The surface this nanobody covers is a patch of hydrophobic helical side chains, bordered by arginines and flanked by strands and a C-terminal loop. It belongs to a winged helix-turn-helix transcriptional regulator from Actinomycetes.

Target: MALPRTYESQNCSIARSLEVVGDRWTLLVIRSAFEGVRRFDDFQDVLGVARNVLTDRLNRLCDEGIMRRVPYQVRPERHEYRLTRKGVELWPAMMTLLMWGDRHYAPEGAPGDRRPSGL

Starting nanobody: QVQLQESGGGLVQAGGSLRLSCAASGSTFGIYAMGWYRQAPGKLRELVAAILDDGATIYADSVKGRFTISRDNAKNTVYLQMNSLKAEDTAVYYCNAVADPDGNWIQYWGQGTQVTVSS

This is the structural model for those sequences.
């Protein structure tokens, strides 16, 4: 029997959070939004992710109220993706994860120079 | 719009102390986090310290125990007290804010202030 694709049996807030932001690319979409990326094509250019995957991630983030769509053109209708307050509250977790990743997994550079790039 | 103005940089001997200040002005409602990044020549910009609107703090490992971030809510100002300075602390220090003055959460940056630690 295949393992479940959800964490329903885990009954913890980390598991519940991962149901929302735990899919591949999702946290990188959020990071890009903090760095000012707003439009679908710009997300795709920065991340190099397949269009259908990016669509799914952005739709899910909007459904969860982490991001929202803001129109900037009417004909044809085009919109930006902007972070909400709920989305911004992920910033400390992302910074801590970035720092942990830099400490343990950053590519080797000059001796003593393993500091992370900012968000 | 949010404007950030740094002050307090300069030349200091190793082992010395320096205090940076960053005042936020403009549409300062909706500031979620303020903090400091630094960038040395030929290196990537890295987080030094941040303070959230609830008072929680984040520090880079390289500065823990030596640097203290604090804020004065009445002045919309954050401070970075830098003690036991080392040559590797030499960098341009940038004030940063995560804010939503226009319904779009984004990072804002100051112009930077030079900190030089001589041996």
């Amino acid at each position: 029997m295949a393992l479940p694709r959800t964490y329903e049996s885990q009954n913890c807030s980390i598991a519940r959070s991962l149901e929302v932001v735990g899919d591949r690319w999702t946290l990188l979409v959020i990071r890009s939004a903090f760095e000012g990326v707003r439009r679908f094509d710009d997300f795709q250019d920065v991340l190099g992710v397949a269009r259908n995957v990016l669509t799914d991630r952005l739709n899910r983030l909007c459904d969860e109220g982490i991001m929202r769509r803001v129109p900037y053109q009417v004909r044809p209708e085009r919109h930006e993706y902007r972070l909400t307050r709920k989305g911004v509250e992920l910033w400390p977790a992302m910074m801590t994860l970035l720092m942990w990743g830099d400490r343990h997994y950053a590519p080797e550079g000059a001796p003593g120079d393993r500091r992370p790039s900012g968000l | 719009q949010v404007q950030l103005q740094e002050s307090g940089g300069g030349l200091v001997q190793a082992g010395g102390s320096l205090r940076l200040s960053c005042a936020a002005s403009g549409s300062t409602f909706g500031i979620y986090a303020m903090g400091w990044y630094r960038q040395a020549p030929g290196k990537l910009r890295e987080l030094v310290a941040a303070i959230l609107d609830d008072g929680a703090t984040i520090y880079a490992d390289s500065v823990k125990g030596r640097f203290t971030i604090s804020r004065d809510n009445a002045k919309n100002t954050v401070y970075l007290q830098m003690n036991s300075l080392k040559a590797e602390d030499t960098a341009v220090y940038y004030c940063n804010a995560v804010a939503d003055p226009d319904g779009n959460w984004i990072q804002y940056w100051g112009q930077g202030t030079q900190v030089t630690v001589s041996s």

All structures and effects on binding here are a prediction model's estimates, plausible perhaps, but not measured. Numbering runs sequentially along each chain, not by an antibody scheme, and residues are the binder's unless assigned to the target. Each trial is compared with the reference, the best design so far.

What happens with A33L + I106Y, which enlarges side chains in CDR1 and CDR3?

Result: Predicted affinity falls sharply. In the reference, A33 rests against target W91 and I106 against target G36, but the variant cannot be placed reliably. Crowding at either site could be responsible.

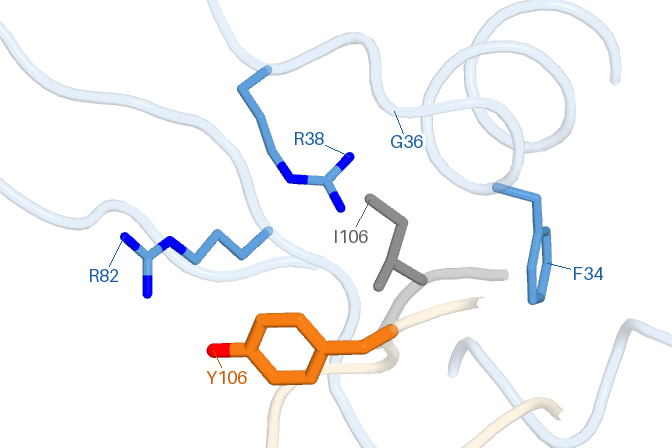
I106Y, overlaid on the earlier design's pose near target F34, G36, R38 and R82, with the old side chain gray, the new one orange and the target blue. These views use one predicted model apiece and draw its polar contacts as dashes; the text follows the consensus of the predictions, so the two can differ.

What about adding an acid to each of those loops, with G30E + I106D?

Result: This is a better predicted binder, and it becomes the reference. G30 has no stable partner, whereas E30 forms a salt bridge with target R85. Position 106 trades its contact with target G36 for a salt bridge to target R38. Acids suit an arginine-rich rim, although losing the isoleucine could matter too.

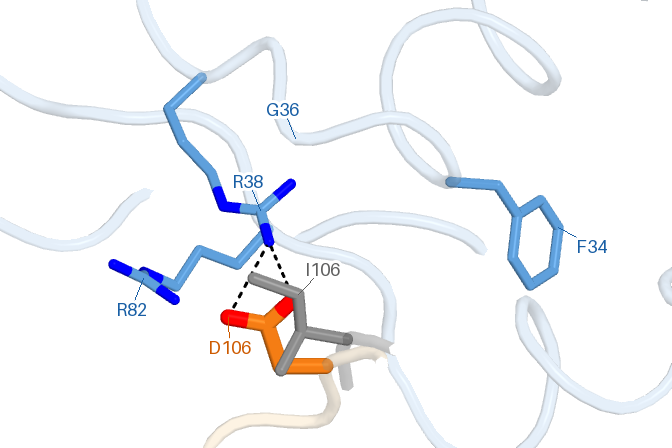
I106D beside target F34, G36, R38 and R82.

Suppose both positions become glycine, with E30G + D106G?

Result: Predicted affinity holds about level, and the reference stays. Both salt bridges vanish, while V98 gains contact with target W91, and W105 with target R38 and L83. This variant is simply the starting design with I106G, which suggests that removing the isoleucine explains much of the earlier gain.

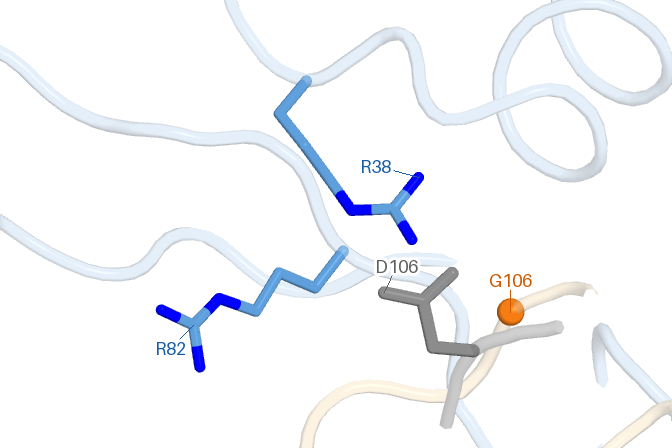
D106G near target R38 and R82.

How does Y32N + W105L fare, replacing an aromatic residue in both CDR1 and CDR3?

Result: It is a far poorer predicted binder. Y32 lies across target R85, V88, E89 and P92, and W105 covers target T84, R85 and V88. With the smaller side chains, no dependable binding arrangement emerges. Lost packing area is a likely cause, though this trial cannot divide the blame.

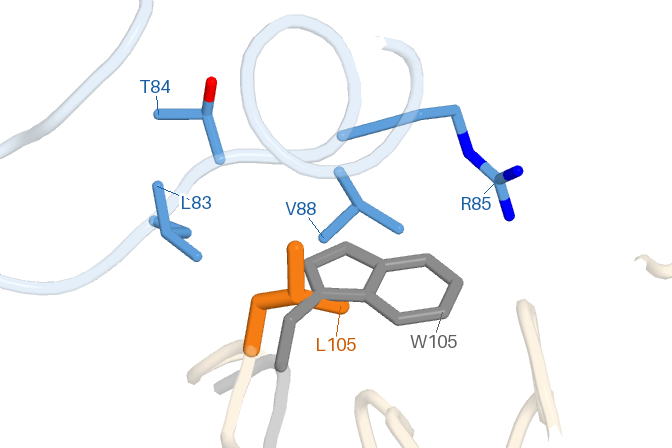
W105L with target L83, T84, R85 and V88.

And Y32F + G103D, which removes a hydroxyl from CDR1 and adds an acid to CDR3?

Result: Predicted affinity rises, and both swaps enter the reference. F32 touches the same four target residues as the tyrosine, so the ring appears sufficient. D103 keeps the glycine's backbone hydrogen bond to target R68, adds another to target R82, and forms a salt bridge with that same R68. Either swap could supply the gain.

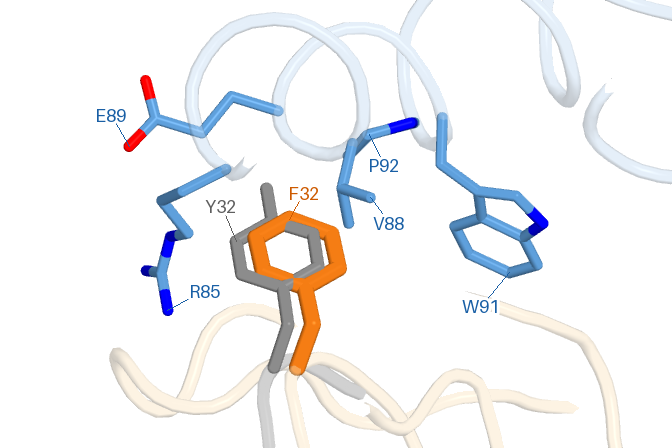
Y32F among target R85, V88, E89, W91 and P92.

What does D106G do alone in this CDR3?

Result: It is predicted to boost binding and is carried forward. The salt bridge to target R38 gives way to a glancing contact, which does not explain the improvement. Perhaps glycine lets the loop settle more comfortably.

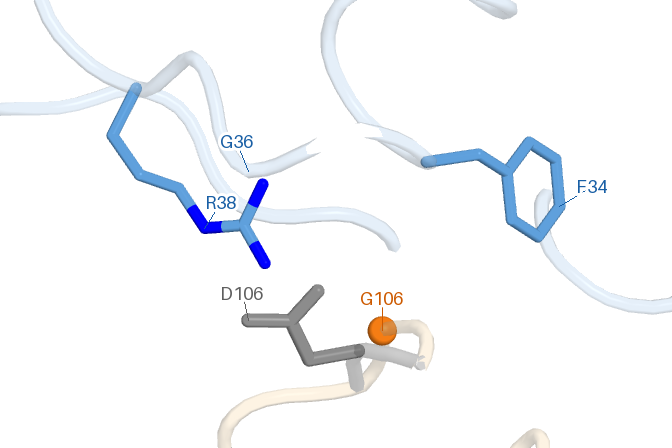
D106G beside target F34, G36 and R38.

How about A50V + N104Y, adding bulk in CDR2 and CDR3?

Result: Predicted affinity falls steeply. A50 sits against target W91, yet the larger valine hardly meets it, and A33 loses its contact with that ring. Y104 still touches target R82 but lacks the asparagine's hydrogen bond to target R38, and D103 loses its backbone bond to target R82. Either disturbance could account for the drop.

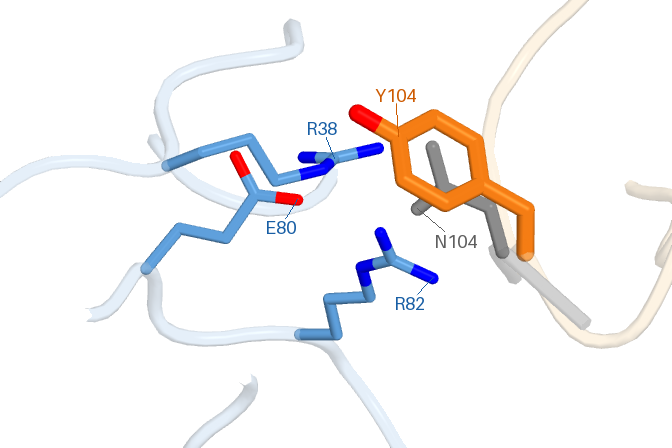
N104Y near target R38, E80 and R82.

What if Q107V puts a small hydrophobic side chain near the end of CDR3?

Result: Predicted binding is essentially unchanged, and Q107 stays. The glutamine touches target F34 and L119 and hydrogen-bonds to their backbones. Valine touches target F34 and G118 and bonds to the former through its own backbone, apparently an even trade.

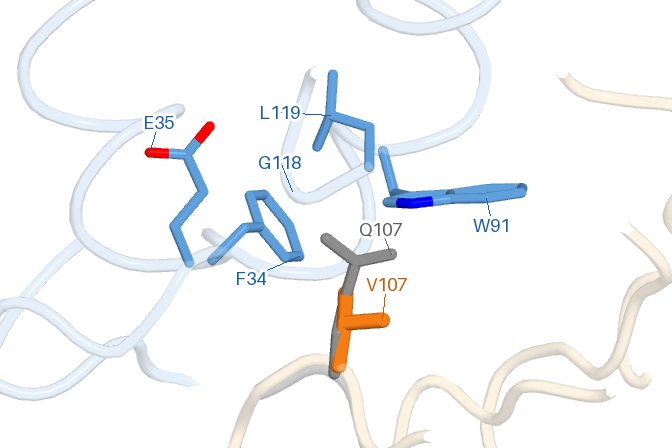
Q107V with target F34, E35, W91, G118 and L119.

What follows from A33V + V98P, in CDR1 and CDR3?

Result: The pair is predicted to diminish binding greatly. In the reference, both positions touch target W91, and V98 also meets target V88. The variant finds no convincing placement. A branched residue at 33 may crowd the tryptophan, or proline may distort CDR3.

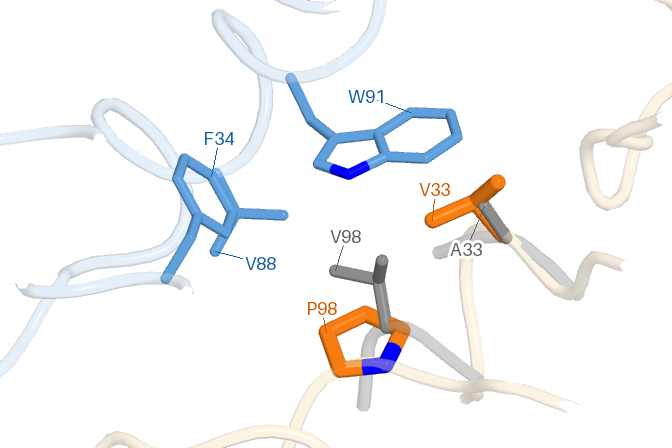
A33V + V98P near target F34, V88 and W91.

What does G106Y, a ring in place of glycine in CDR3, do on its own?

Result: It makes a much poorer predicted binder. Glycine only brushes target R38, whereas tyrosine leans on target G36, and D103 loses its backbone bond to target R82. The starting isoleucine also leans on target G36, so bulk here may push the loop out of position.

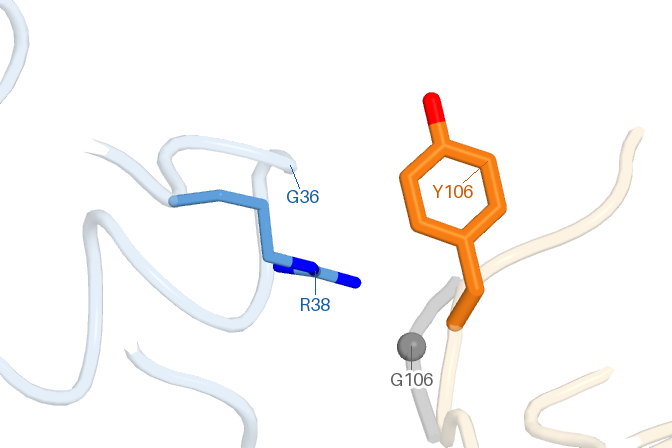
G106Y beside target G36 and R38.

Suppose N104D turns a CDR3 amide into an acid?

Result: Predicted affinity barely moves, and N104 stays. The hydrogen bond to target R38 becomes a salt bridge, and contact with target R82 persists. The added attraction may be offset by the cost of stripping water from a charge.

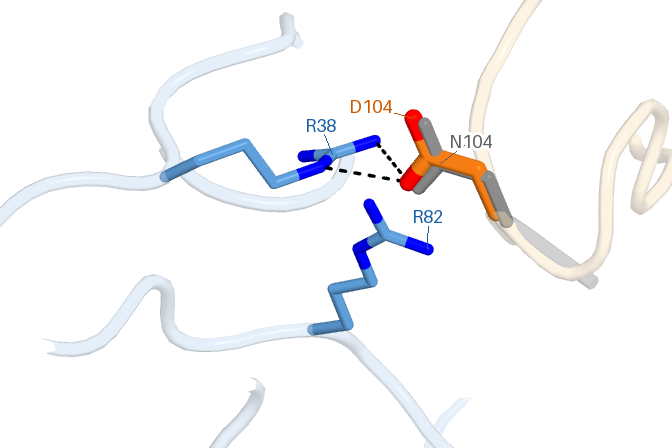
N104D with target R38 and R82.

How do two amides in CDR3 fare, with D102Q + W105N?

Result: Predicted affinity falls a long way. Position 102 loses only a faint contact with target R82. N105, however, gives up the tryptophan's packing along target L83, T84, R85 and V88 and its backbone bond to target R38. P101 takes over part of that surface, while D103 loses its hold on target R68. The loop seems to rearrange, probably because the large ring is gone.

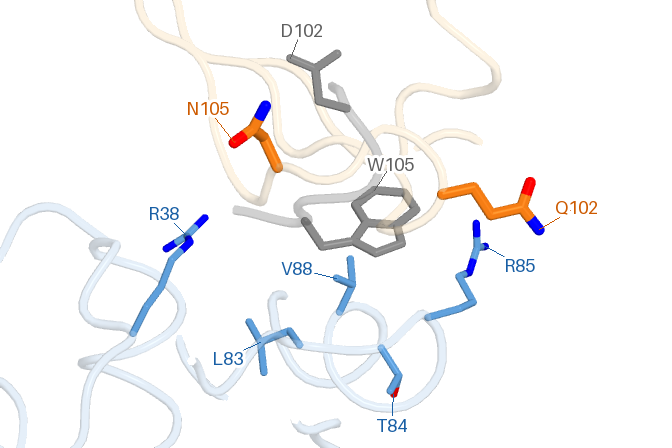
D102Q + W105N near target R38, L83, T84, R85 and V88.

What about D103S, a small neutral residue in place of a CDR3 acid?

Result: It is a comparable predicted binder, and D103 stays. Serine keeps the backbone bond to target R68 but loses the salt bridge and the bond to target R82. Those two contacts therefore look dispensable, which cautions against crediting them for the gain from Y32F + G103D.

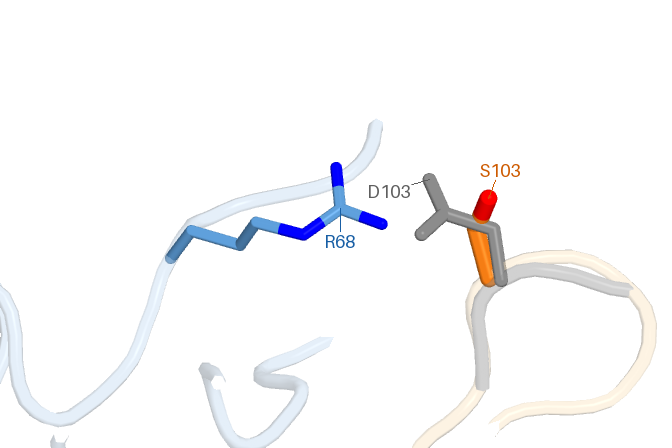
D103S beside target R68.

What happens when the neighbouring swaps N104D + W105L come together?

Result: They are predicted to diminish binding severely. D104 forms salt bridges with target R38 and R82, and L105 keeps most of the tryptophan's partners. However, neither L105 nor F32 now lies against target R85, and V98 leaves target V88. Since N104D alone is neutral, W105L is the likely cause, presumably because leucine fills less space.

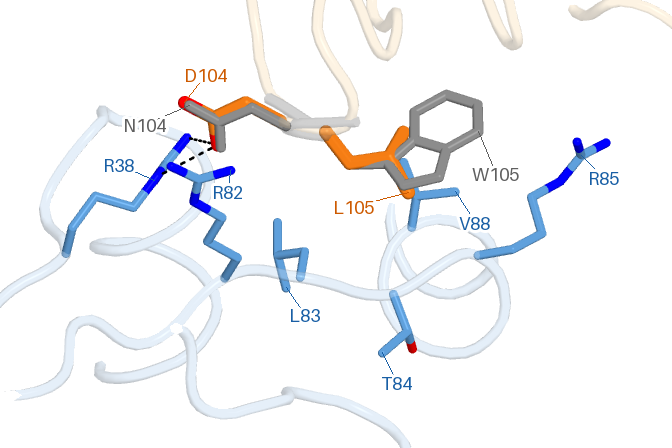
N104D + W105L with target R38, R82, L83, T84, R85 and V88.

And D53W + N104D, which also brings a large ring into CDR2?

Result: Predicted affinity stays much the same, and neither swap is kept. D53's salt bridge to target R85 gives way to a slight touch from tryptophan, while D104 again pairs with target R38. The lost bridge seems expendable, perhaps because E30 also engages target R85.

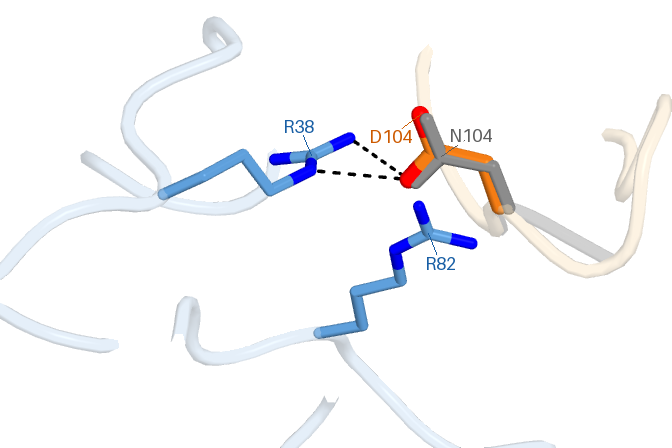
N104D near target R38 and R82.

How does I58E + Y59L, at the far end of CDR2, compare?

Result: It is a poorer predicted binder. I58 spans target P92 and M99, whereas glutamate keeps only the methionine. Position 59 loses its light touch on target M99, and V98 its contact with target V88. A charge on this hydrophobic patch plausibly hurts, though neither swap is tested alone.

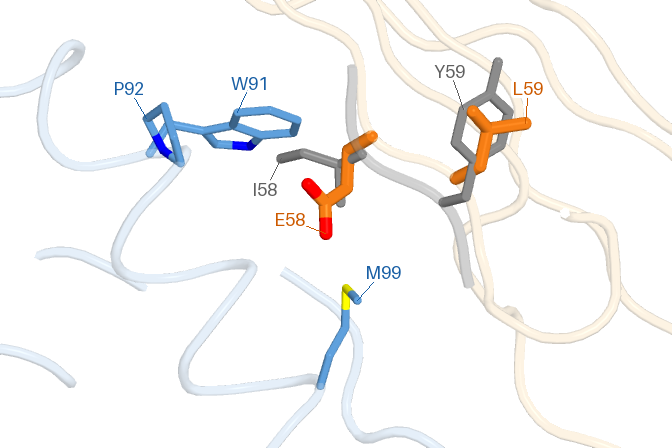
I58E + Y59L near target W91, P92 and M99.

What if Y59W enlarges that CDR2 ring instead?

Result: Predicted binding is about the same, and Y59 stays. Both rings merely graze target M99, so the extra area appears to go unused.

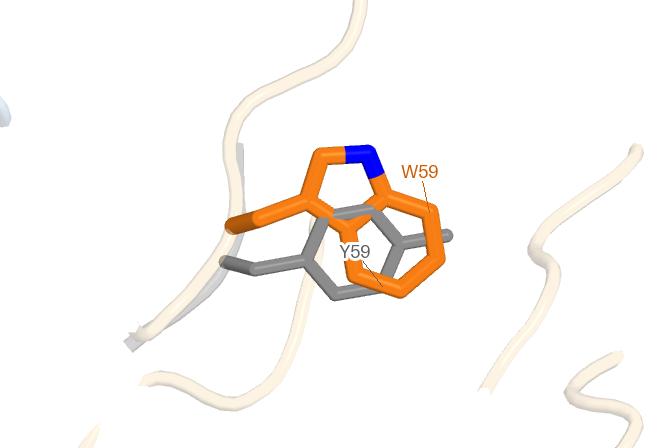
Y59W, with no target residue close enough to be drawn.

The best design overall carries G30E + Y32F + G103D + I106G. It is a far better predicted binder than the start, and its interface is modelled with confidence.

Final nanobody: QVQLQESGGGLVQAGGSLRLSCAASGSTFEIFAMGWYRQAPGKLRELVAAILDDGATIYADSVKGRFTISRDNAKNTVYLQMNSLKAEDTAVYYCNAVADPDDNWGQYWGQGTQVTVSS

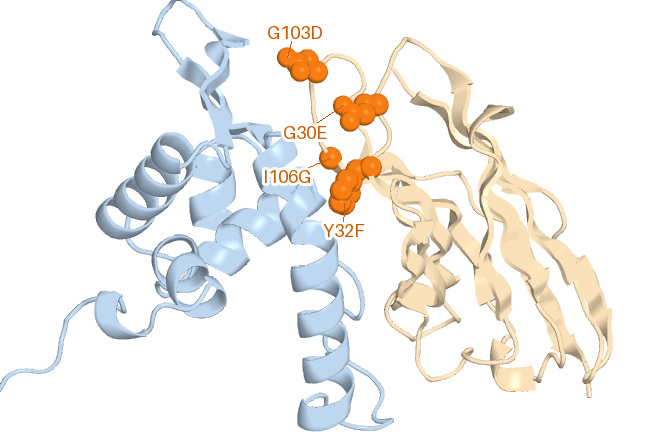
The final complex, with the target pale blue, the binder pale orange and the side chains that differ from the start as orange spheres.

What, then, does this target want? The predictions favor aromatic cover around target R85 and V88, with tryptophan at binder position 105 and probably a ring at 32, where phenylalanine serves. They favor keeping A33, A50 and V98 around target W91, and a hydrophobic I58 over target P92 and M99, although that evidence comes from paired swaps. L47 and L52 complete this modelled hydrophobic patch but are untested.

At the rim, E30, D53, D61, D103 and N104 meet the target's arginines, yet adding or removing a salt bridge often changes predicted affinity little. Small polar residues suit 103 and 104, while 59 and 107 allow some latitude. Position 106 does best with glycine. The predictions argue against bulk at 106 and against shrinking W105, and more tentatively against crowding target W91, proline at 98 or a charge at 58.